# Minibinder variants against Arabidopsis glutathione S-transferase U11

The target was the GST N-terminal domain of glutathione S-transferase U11 from Arabidopsis thaliana.

Target sequence: EYVKLLGAWPSPFVLRTRIALNLKNVAYEYLEEEDTLSSESVLNYNPVHKQIPILIHGNKPIRESLNIVMYVDETWLSGP

Starting binder sequence: SPMDKIFEIHSEAFVSSVSGMKGPLSSRQRKIAIRTFVQFMKKFGFSRKKIFKGLIKLKKENSQLRISEKEFDKIFNQ

Backbone model:
């Protein structure tokens, strides 16, 4: 079963989810959302993009970074 | 400064994610978490010095986030 994470790389919510996935040793594909501005987005980042981050586990989308962290913690047990 | 705010926001997200996990982190998990954070902050363009000093401060918030300078340098240079 494939795991994909859709996000915007400067988002602290995306960082939060990547930390959780990495701590659980979950293999995932990271997909960058369409980027409107690169340099200005660093200083003026707007984290309220409604569909980002999204974790896709198989065909199941999980939205909102805190929900995603809870889902990851419940779905994958502590690794070796 | 605006860059200091960016650093703070992402540092808080890092600590929040680590602190949200049940039980103590293994040595391997600690290094994985720190590596993820370091590579992320490098992408923002923060210096080695800033990132290392930031990690030292974050250890005060969560004592599990300890790392030697030698181990940090291995991670930073990857």
């Amino acid at each position: 079963e494939y795991v994909k994470l859709l996000g915007a790389w400067p988002s602290p919510f995306v960082l939060r989810t990547r930390i959780a996935l990495n701590l659980k040793n979950v293999a995932y594909e990271y997909l960058e959302e369409e980027d409107t501005l690169s340099s200005e987005s660093v200083l003026n980042y707007n984290p309220v993009h409604k569909q980002i981050p999204i974790l896709i586990h198989g065909n199941k989308p999980i939205r909102e970074s805190l929900n995603i962290v809870m889902y990851v913690d419940e779905t994958w047990l502590s690794g070796p | 400064s605006p860059m200091d705010k960016i650093f703070e926001i992402h540092s808080e997200a890092f600590v929040s994610s680590v602190s949200g996990m049940k039980g103590p982190l293994s040595s391997r998990q600690r290094k994985i978490a720190i590596r993820t954070f370091v590579q992320f902050m490098k992408k923002f363009g923060f210096s080695r010095k800033k990132i290392f000093k930031g990690l030292i401060k974050l250890k005060k918030e969560n004592s599990q986030l300890r790392i030697s300078e030698k181990e940090f340098d291995k991670i930073f240079n990857q």

Every structure, gain, loss and tie described here was computed rather than measured.

## Ala13→Met/Ser16→Trp/Met21→His

This mutant was predicted to bind far worse than the starting sequence. The binder's Ala13 had rested on target Pro12, Ser16 had grazed target Arg16, and loop residue Met21 had lain against target Leu23. The mutant could not be placed reliably. Two larger side chains may have crowded helix 1, but no substitution was isolated.

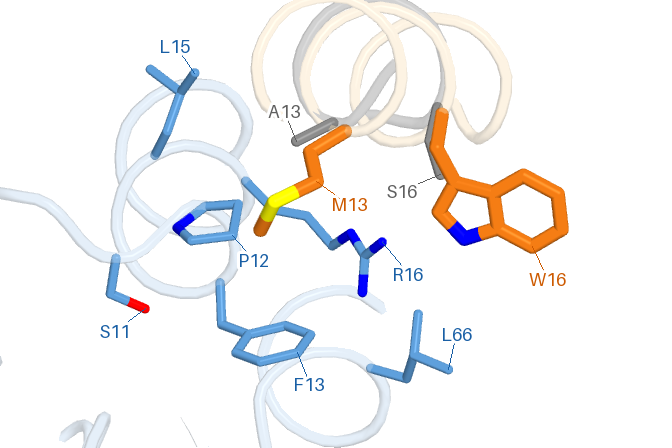
Ala13→Met and Ser16→Trp overlaid on the parent pose near target Pro12 and Arg16, with old side chains gray, new ones orange and target residues blue. Throughout, dashed lines are the polar contacts of just the one model drawn; a bond that most other predictions lack is treated as absent in the text.

## Ala13→Phe/Ser17→Tyr/Lys43→Val

I'd call this combination a loser for predicted binding. Binder Ala13, Ser17 and Lys43 had touched target Pro12, Ile19 and Trp9, respectively, and no dependable pose remained. Aromatic rings may have fitted poorly where two small residues had faced the target.

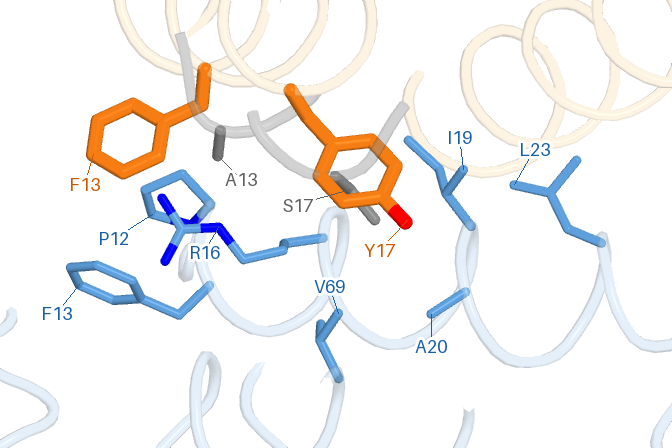
Ser17→Tyr and Ala13→Phe near target Pro12, Arg16 and Ile19.

## Ala13→Gln/Ser17→Ala/Phe44→His

Within the binder, these changes left modelled affinity about the same. Gln13 kept target Pro12, reached target Phe13 and hydrogen-bonded to target Arg16, while Ala17 traded target Ile19 for Arg16. His44 retained target Trp9 but lost Pro10, so gains and losses may have cancelled.

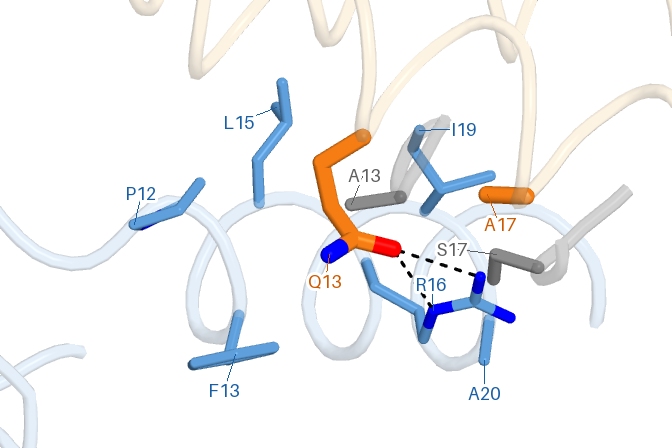
Ala13→Gln and Ser17→Ala near target Pro12, Phe13 and Arg16.

## Gln29→Trp

All told, Gln29→Trp was predicted to bind far more weakly. On binder helix 2, Gln29 had leaned on target Leu23 and hydrogen-bonded to its backbone. Tryptophan gave no credible pose, suggesting that its large, rigid ring was hard to accommodate.

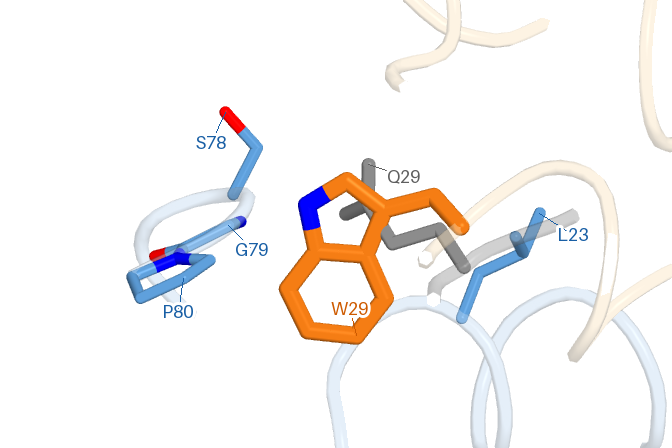
Gln29→Trp near target Leu23 and Pro80.

## Pro2→Ile/Ser17→Glu/Gln29→Trp

This mutant bound far worse in the prediction and also lacked a reliable pose. Binder Pro2 had made no consistent contact, whereas Ser17 had touched target Ile19, an awkward neighbour for a charge. Trp29 had caused a large loss alone, so the other substitutions could not be judged.

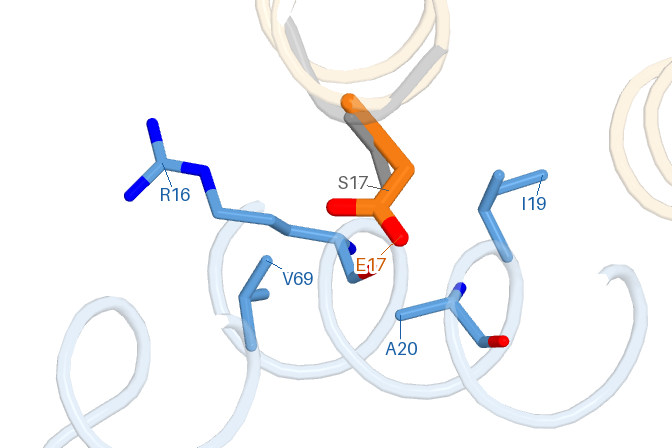
Ser17→Glu overlaid on the parent pose near target Arg16 and Ile19.

## Lys43→Tyr

I'd call Lys43→Tyr a heavy loser for modelled binding. Lys43 on binder helix 2 had lain against target Trp9, and the mutant's placement was uncertain. Lysine's flexible chain and positive charge suit an indole ring, and the bulkier tyrosine may not have fitted there.

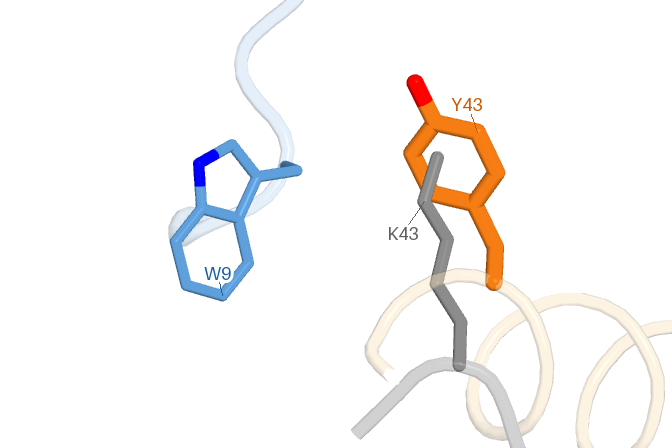
Lys43→Tyr beside target Trp9.

## Ile9→Gln/Ser17→Ala/Gly20→Leu

Within binder helix 1, these changes greatly increased predicted affinity, and the mutant became the parent sequence. Gln9 touched target Pro12 as isoleucine had. Ala17 kept target Ile19 and added Arg16, while Leu20 reached target Val69, where glycine had offered no lasting contact. Binder Ser16 also gained a hydrogen bond to target Arg16, and binder Met21 met target Asp73. The new hydrophobic contact was a plausible contributor, although the three substitutions shared the credit.

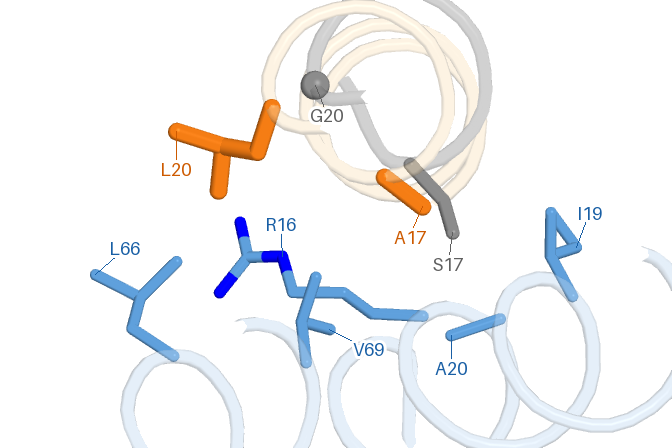
Ser17→Ala and Gly20→Leu near target Arg16, Ile19 and Val69.

## Phe14→Tyr/Lys43→His/Phe44→Leu

All told, this mutant was expected to bind much like the new parent sequence. Binder Tyr14 still touched target Ile19, His43 kept target Trp9, and Leu44 kept target Trp9, Pro10 and Val42. The replacements apparently supplied comparable packing, and none was carried forward.

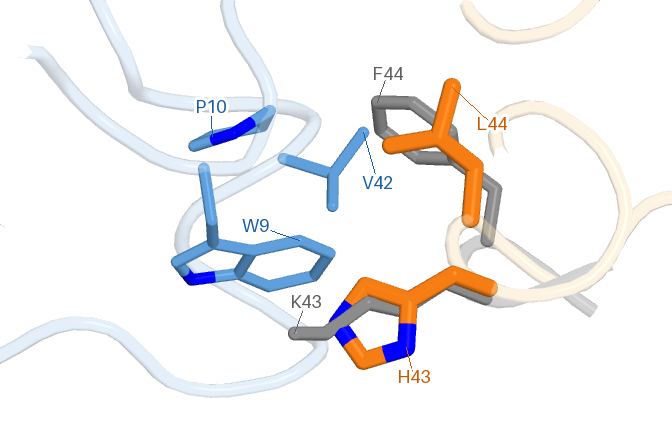
Phe44→Leu and Lys43→His near target Trp9, Pro10 and Val42.

## Glu12→Leu

The Glu12→Leu mutant was predicted to bind about equally well. On binder helix 1, Glu12 had formed a salt bridge with target Arg16, which leucine only brushed. That charge pair seemed to add little, perhaps because water competes well for exposed charges.

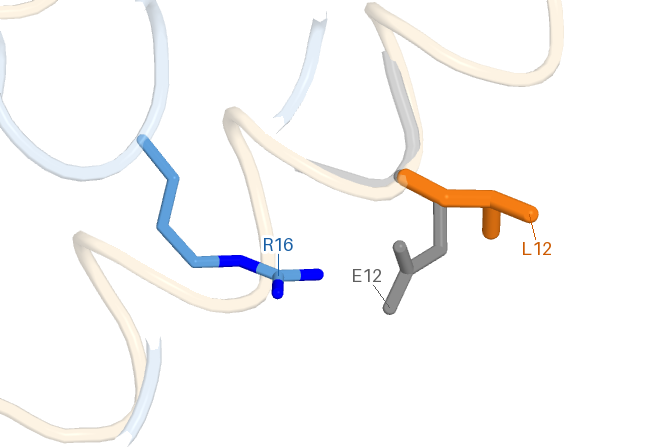
Glu12→Leu beside target Arg16.

## Gln29→Gly/Ala33→Tyr/Phe40→Glu

I'd call these helix 2 substitutions neutral for computed binding. Gly29 lost the hydrogen bond to target Leu23, and Tyr33 contacted target Ile19 instead of Leu23. Glu40 gave up target Trp9 but kept Leu15 and formed a salt bridge with Arg18. The tolerance for glycine hinted that Trp29 had suffered from bulk more than from a missing hydrogen bond, though compensation here was possible.

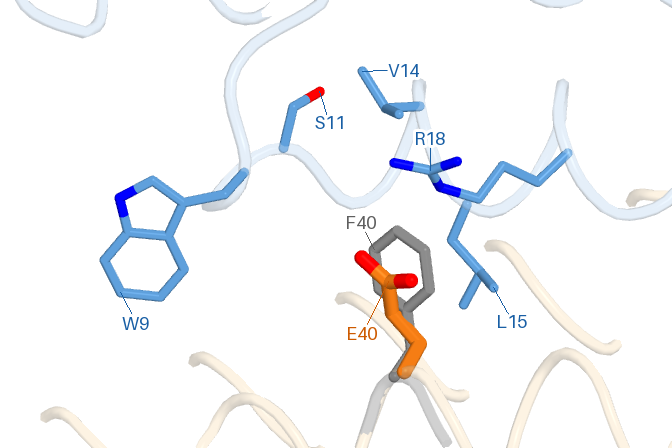
Phe40→Glu near target Trp9, Leu15 and Arg18.

## Lys22→Ala

Within the binder's loop, Lys22→Ala sharply decreased predicted affinity. Lys22 had lain against target Asp73 and hydrogen-bonded to it through its own backbone. Alanine could in principle retain that bond, yet no trustworthy pose emerged, which pointed to lysine's length or positive charge.

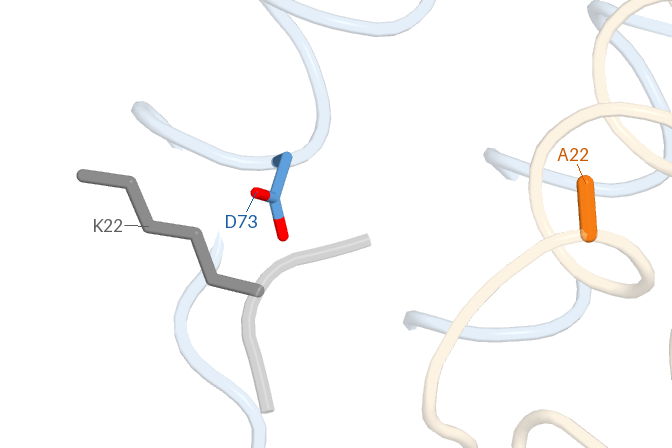
Lys22→Ala overlaid on the parent pose beside target Asp73.

## Phe40→Asn

All told, Phe40→Asn was predicted to bind more strongly, and it became the parent sequence. Binder Phe40 had contacted target Trp9, Leu15 and Arg18. Asn40 kept Leu15 and hydrogen-bonded to the Trp9 backbone, so a compact amide seemed to suit this site. Elsewhere, binder Lys22 gained a salt bridge with target Glu74, which may also have helped.

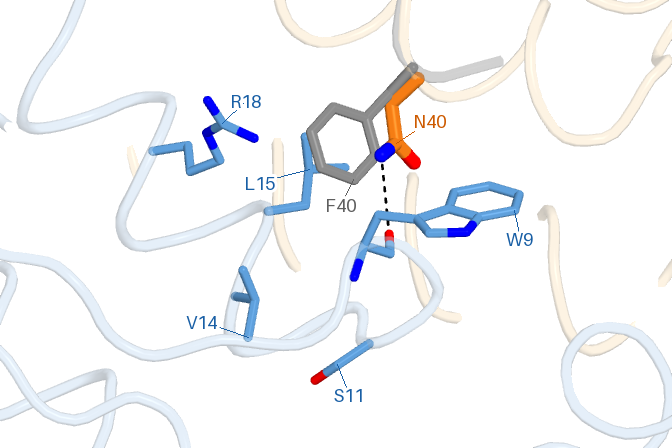
Phe40→Asn near target Trp9, Leu15 and Arg18.

## Glu12→Arg/Asn40→Tyr/Phe44→Gly

This mutant was modelled as binding worse. Binder Arg12 only skimmed target Arg16, as Glu12 now did in the parent sequence. Tyr40 preserved the hydrogen bond to target Trp9 and added packing, but Gly44 lost target Pro10 and scarcely reached Trp9. Removing that hydrophobic cover was a likely cause, though it was not tested alone.

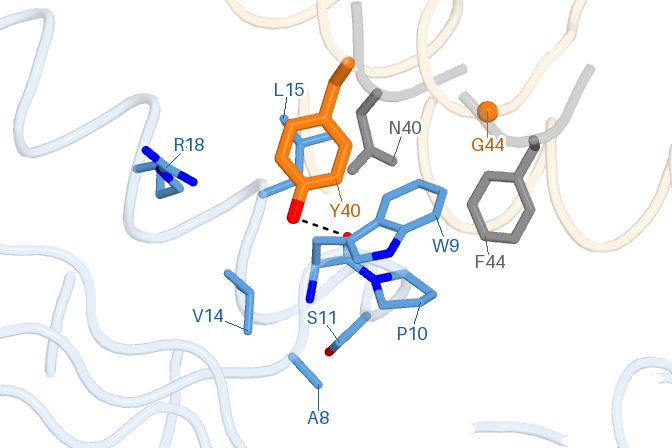
Asn40→Tyr and Phe44→Gly near target Trp9, Pro10 and Arg18.

## Ala13→Gly/Phe14→Ile/Arg28→Val

I'd call this set a major loser for predicted binding. Binder Ala13 had contacted target Pro12 and Arg16, Phe14 had covered target Ile19, and Arg28 had had no regular target partner. No convincing pose survived. Glycine may have loosened helix 1, or branched isoleucine may have been a poor substitute for the ring.

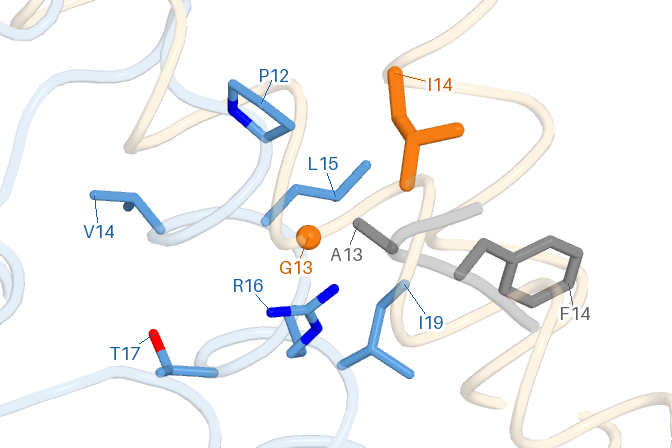
Phe14→Ile and Ala13→Gly overlaid on the parent pose near target Pro12, Arg16 and Ile19.

## Gln9→Ile/Glu12→Gln/Phe44→Leu

Within the binder, these changes did not appreciably alter computed affinity. Ile9 kept target Pro12, Gln12 remained at the fringe of target Arg16, and Leu44 kept target Trp9 and Pro10. Leucine again appeared to be an adequate replacement for Phe44.

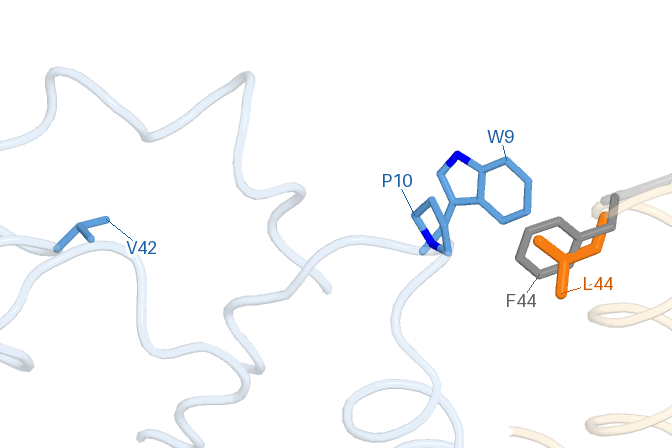
Phe44→Leu near target Trp9, Pro10 and Val42.

## Gln9→Ile/Glu12→Leu/Ala17→Tyr

All told, this mutant was expected to bind more weakly. Binder Ile9 kept target Pro12, and Leu12 had no stable contact. Tyr17 added target Ala20, Leu23 and Val69 to alanine's contacts and hydrogen-bonded to Asp73. However, binder Leu20 lost target Val69, binder Met21 lost target Asp73, and binder Lys22 lost its backbone hydrogen bond. Since Ile9 and Leu12 had been tolerated earlier, tyrosine probably did the harm by displacing its neighbours.

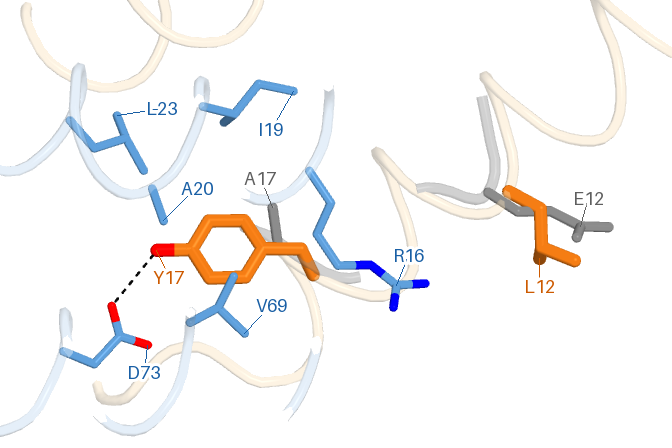
Ala17→Tyr and Glu12→Leu near target Arg16, Val69 and Asp73.

## His10→Asn

The His10→Asn mutant was predicted to bind far worse. On binder helix 1, His10 had hydrogen-bonded to the backbone of target Pro10 while nestling against Ser11, Pro12 and Leu15. The mutant had no well-defined pose, perhaps because the shorter amide could not supply both the bond and the ring's packing.

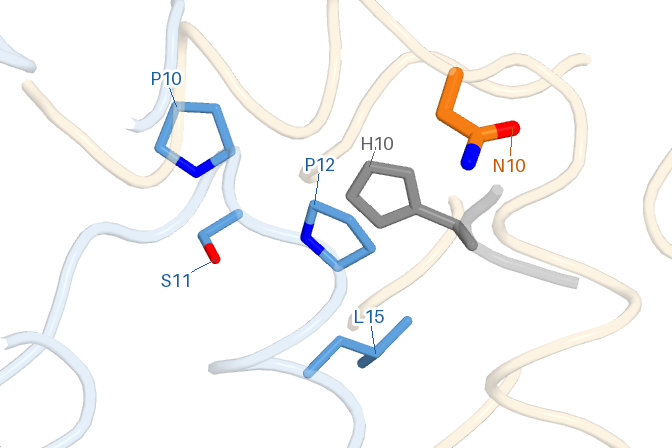
His10→Asn overlaid on the parent pose near target Pro10, Ser11, Pro12 and Leu15.

## Final sequence and target preferences

The best design carried Ile9→Gln/Ser17→Ala/Gly20→Leu/Phe40→Asn and was predicted to bind far better than the start, with a confidently modelled interface.

Final binder sequence: SPMDKIFEQHSEAFVSAVSLMKGPLSSRQRKIAIRTFVQNMKKFGFSRKKIFKGLIKLKKENSQLRISEKEFDKIFNQ

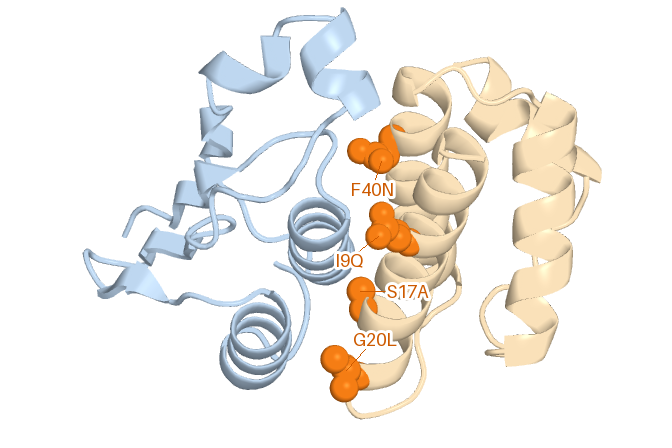
The final complex, with the target pale blue, the binder pale orange and side chains that differ from the start as orange spheres.

On binder helix 1, the predictions favored histidine at 10 against the target's Pro10 backbone, and small alanines at 13 and 17 along target Pro12, Arg16 and Ile19. They also favored an aromatic at 14 over target Ile19 and leucine at 20 reaching target Val69. Apart from His10, these preferences rested on combined substitutions. Positions 9 and 12 were more permissive.

In the binder's loop and helix 2, the predictions favored lysine at 22 beside target Asp73 and Glu74, and asparagine at 40 bonding to the target's Trp9 backbone. Target Trp9 was also well served by lysine or histidine at 43 and phenylalanine or leucine at 44.

Single substitutions argued against Asn10, Ala22, Trp29 and Tyr43 in the binder. Combinations cautioned against glycine or large hydrophobic residues at 13, glycine at 44, and tyrosine at 17, whose extra contacts came with losses for its neighbours.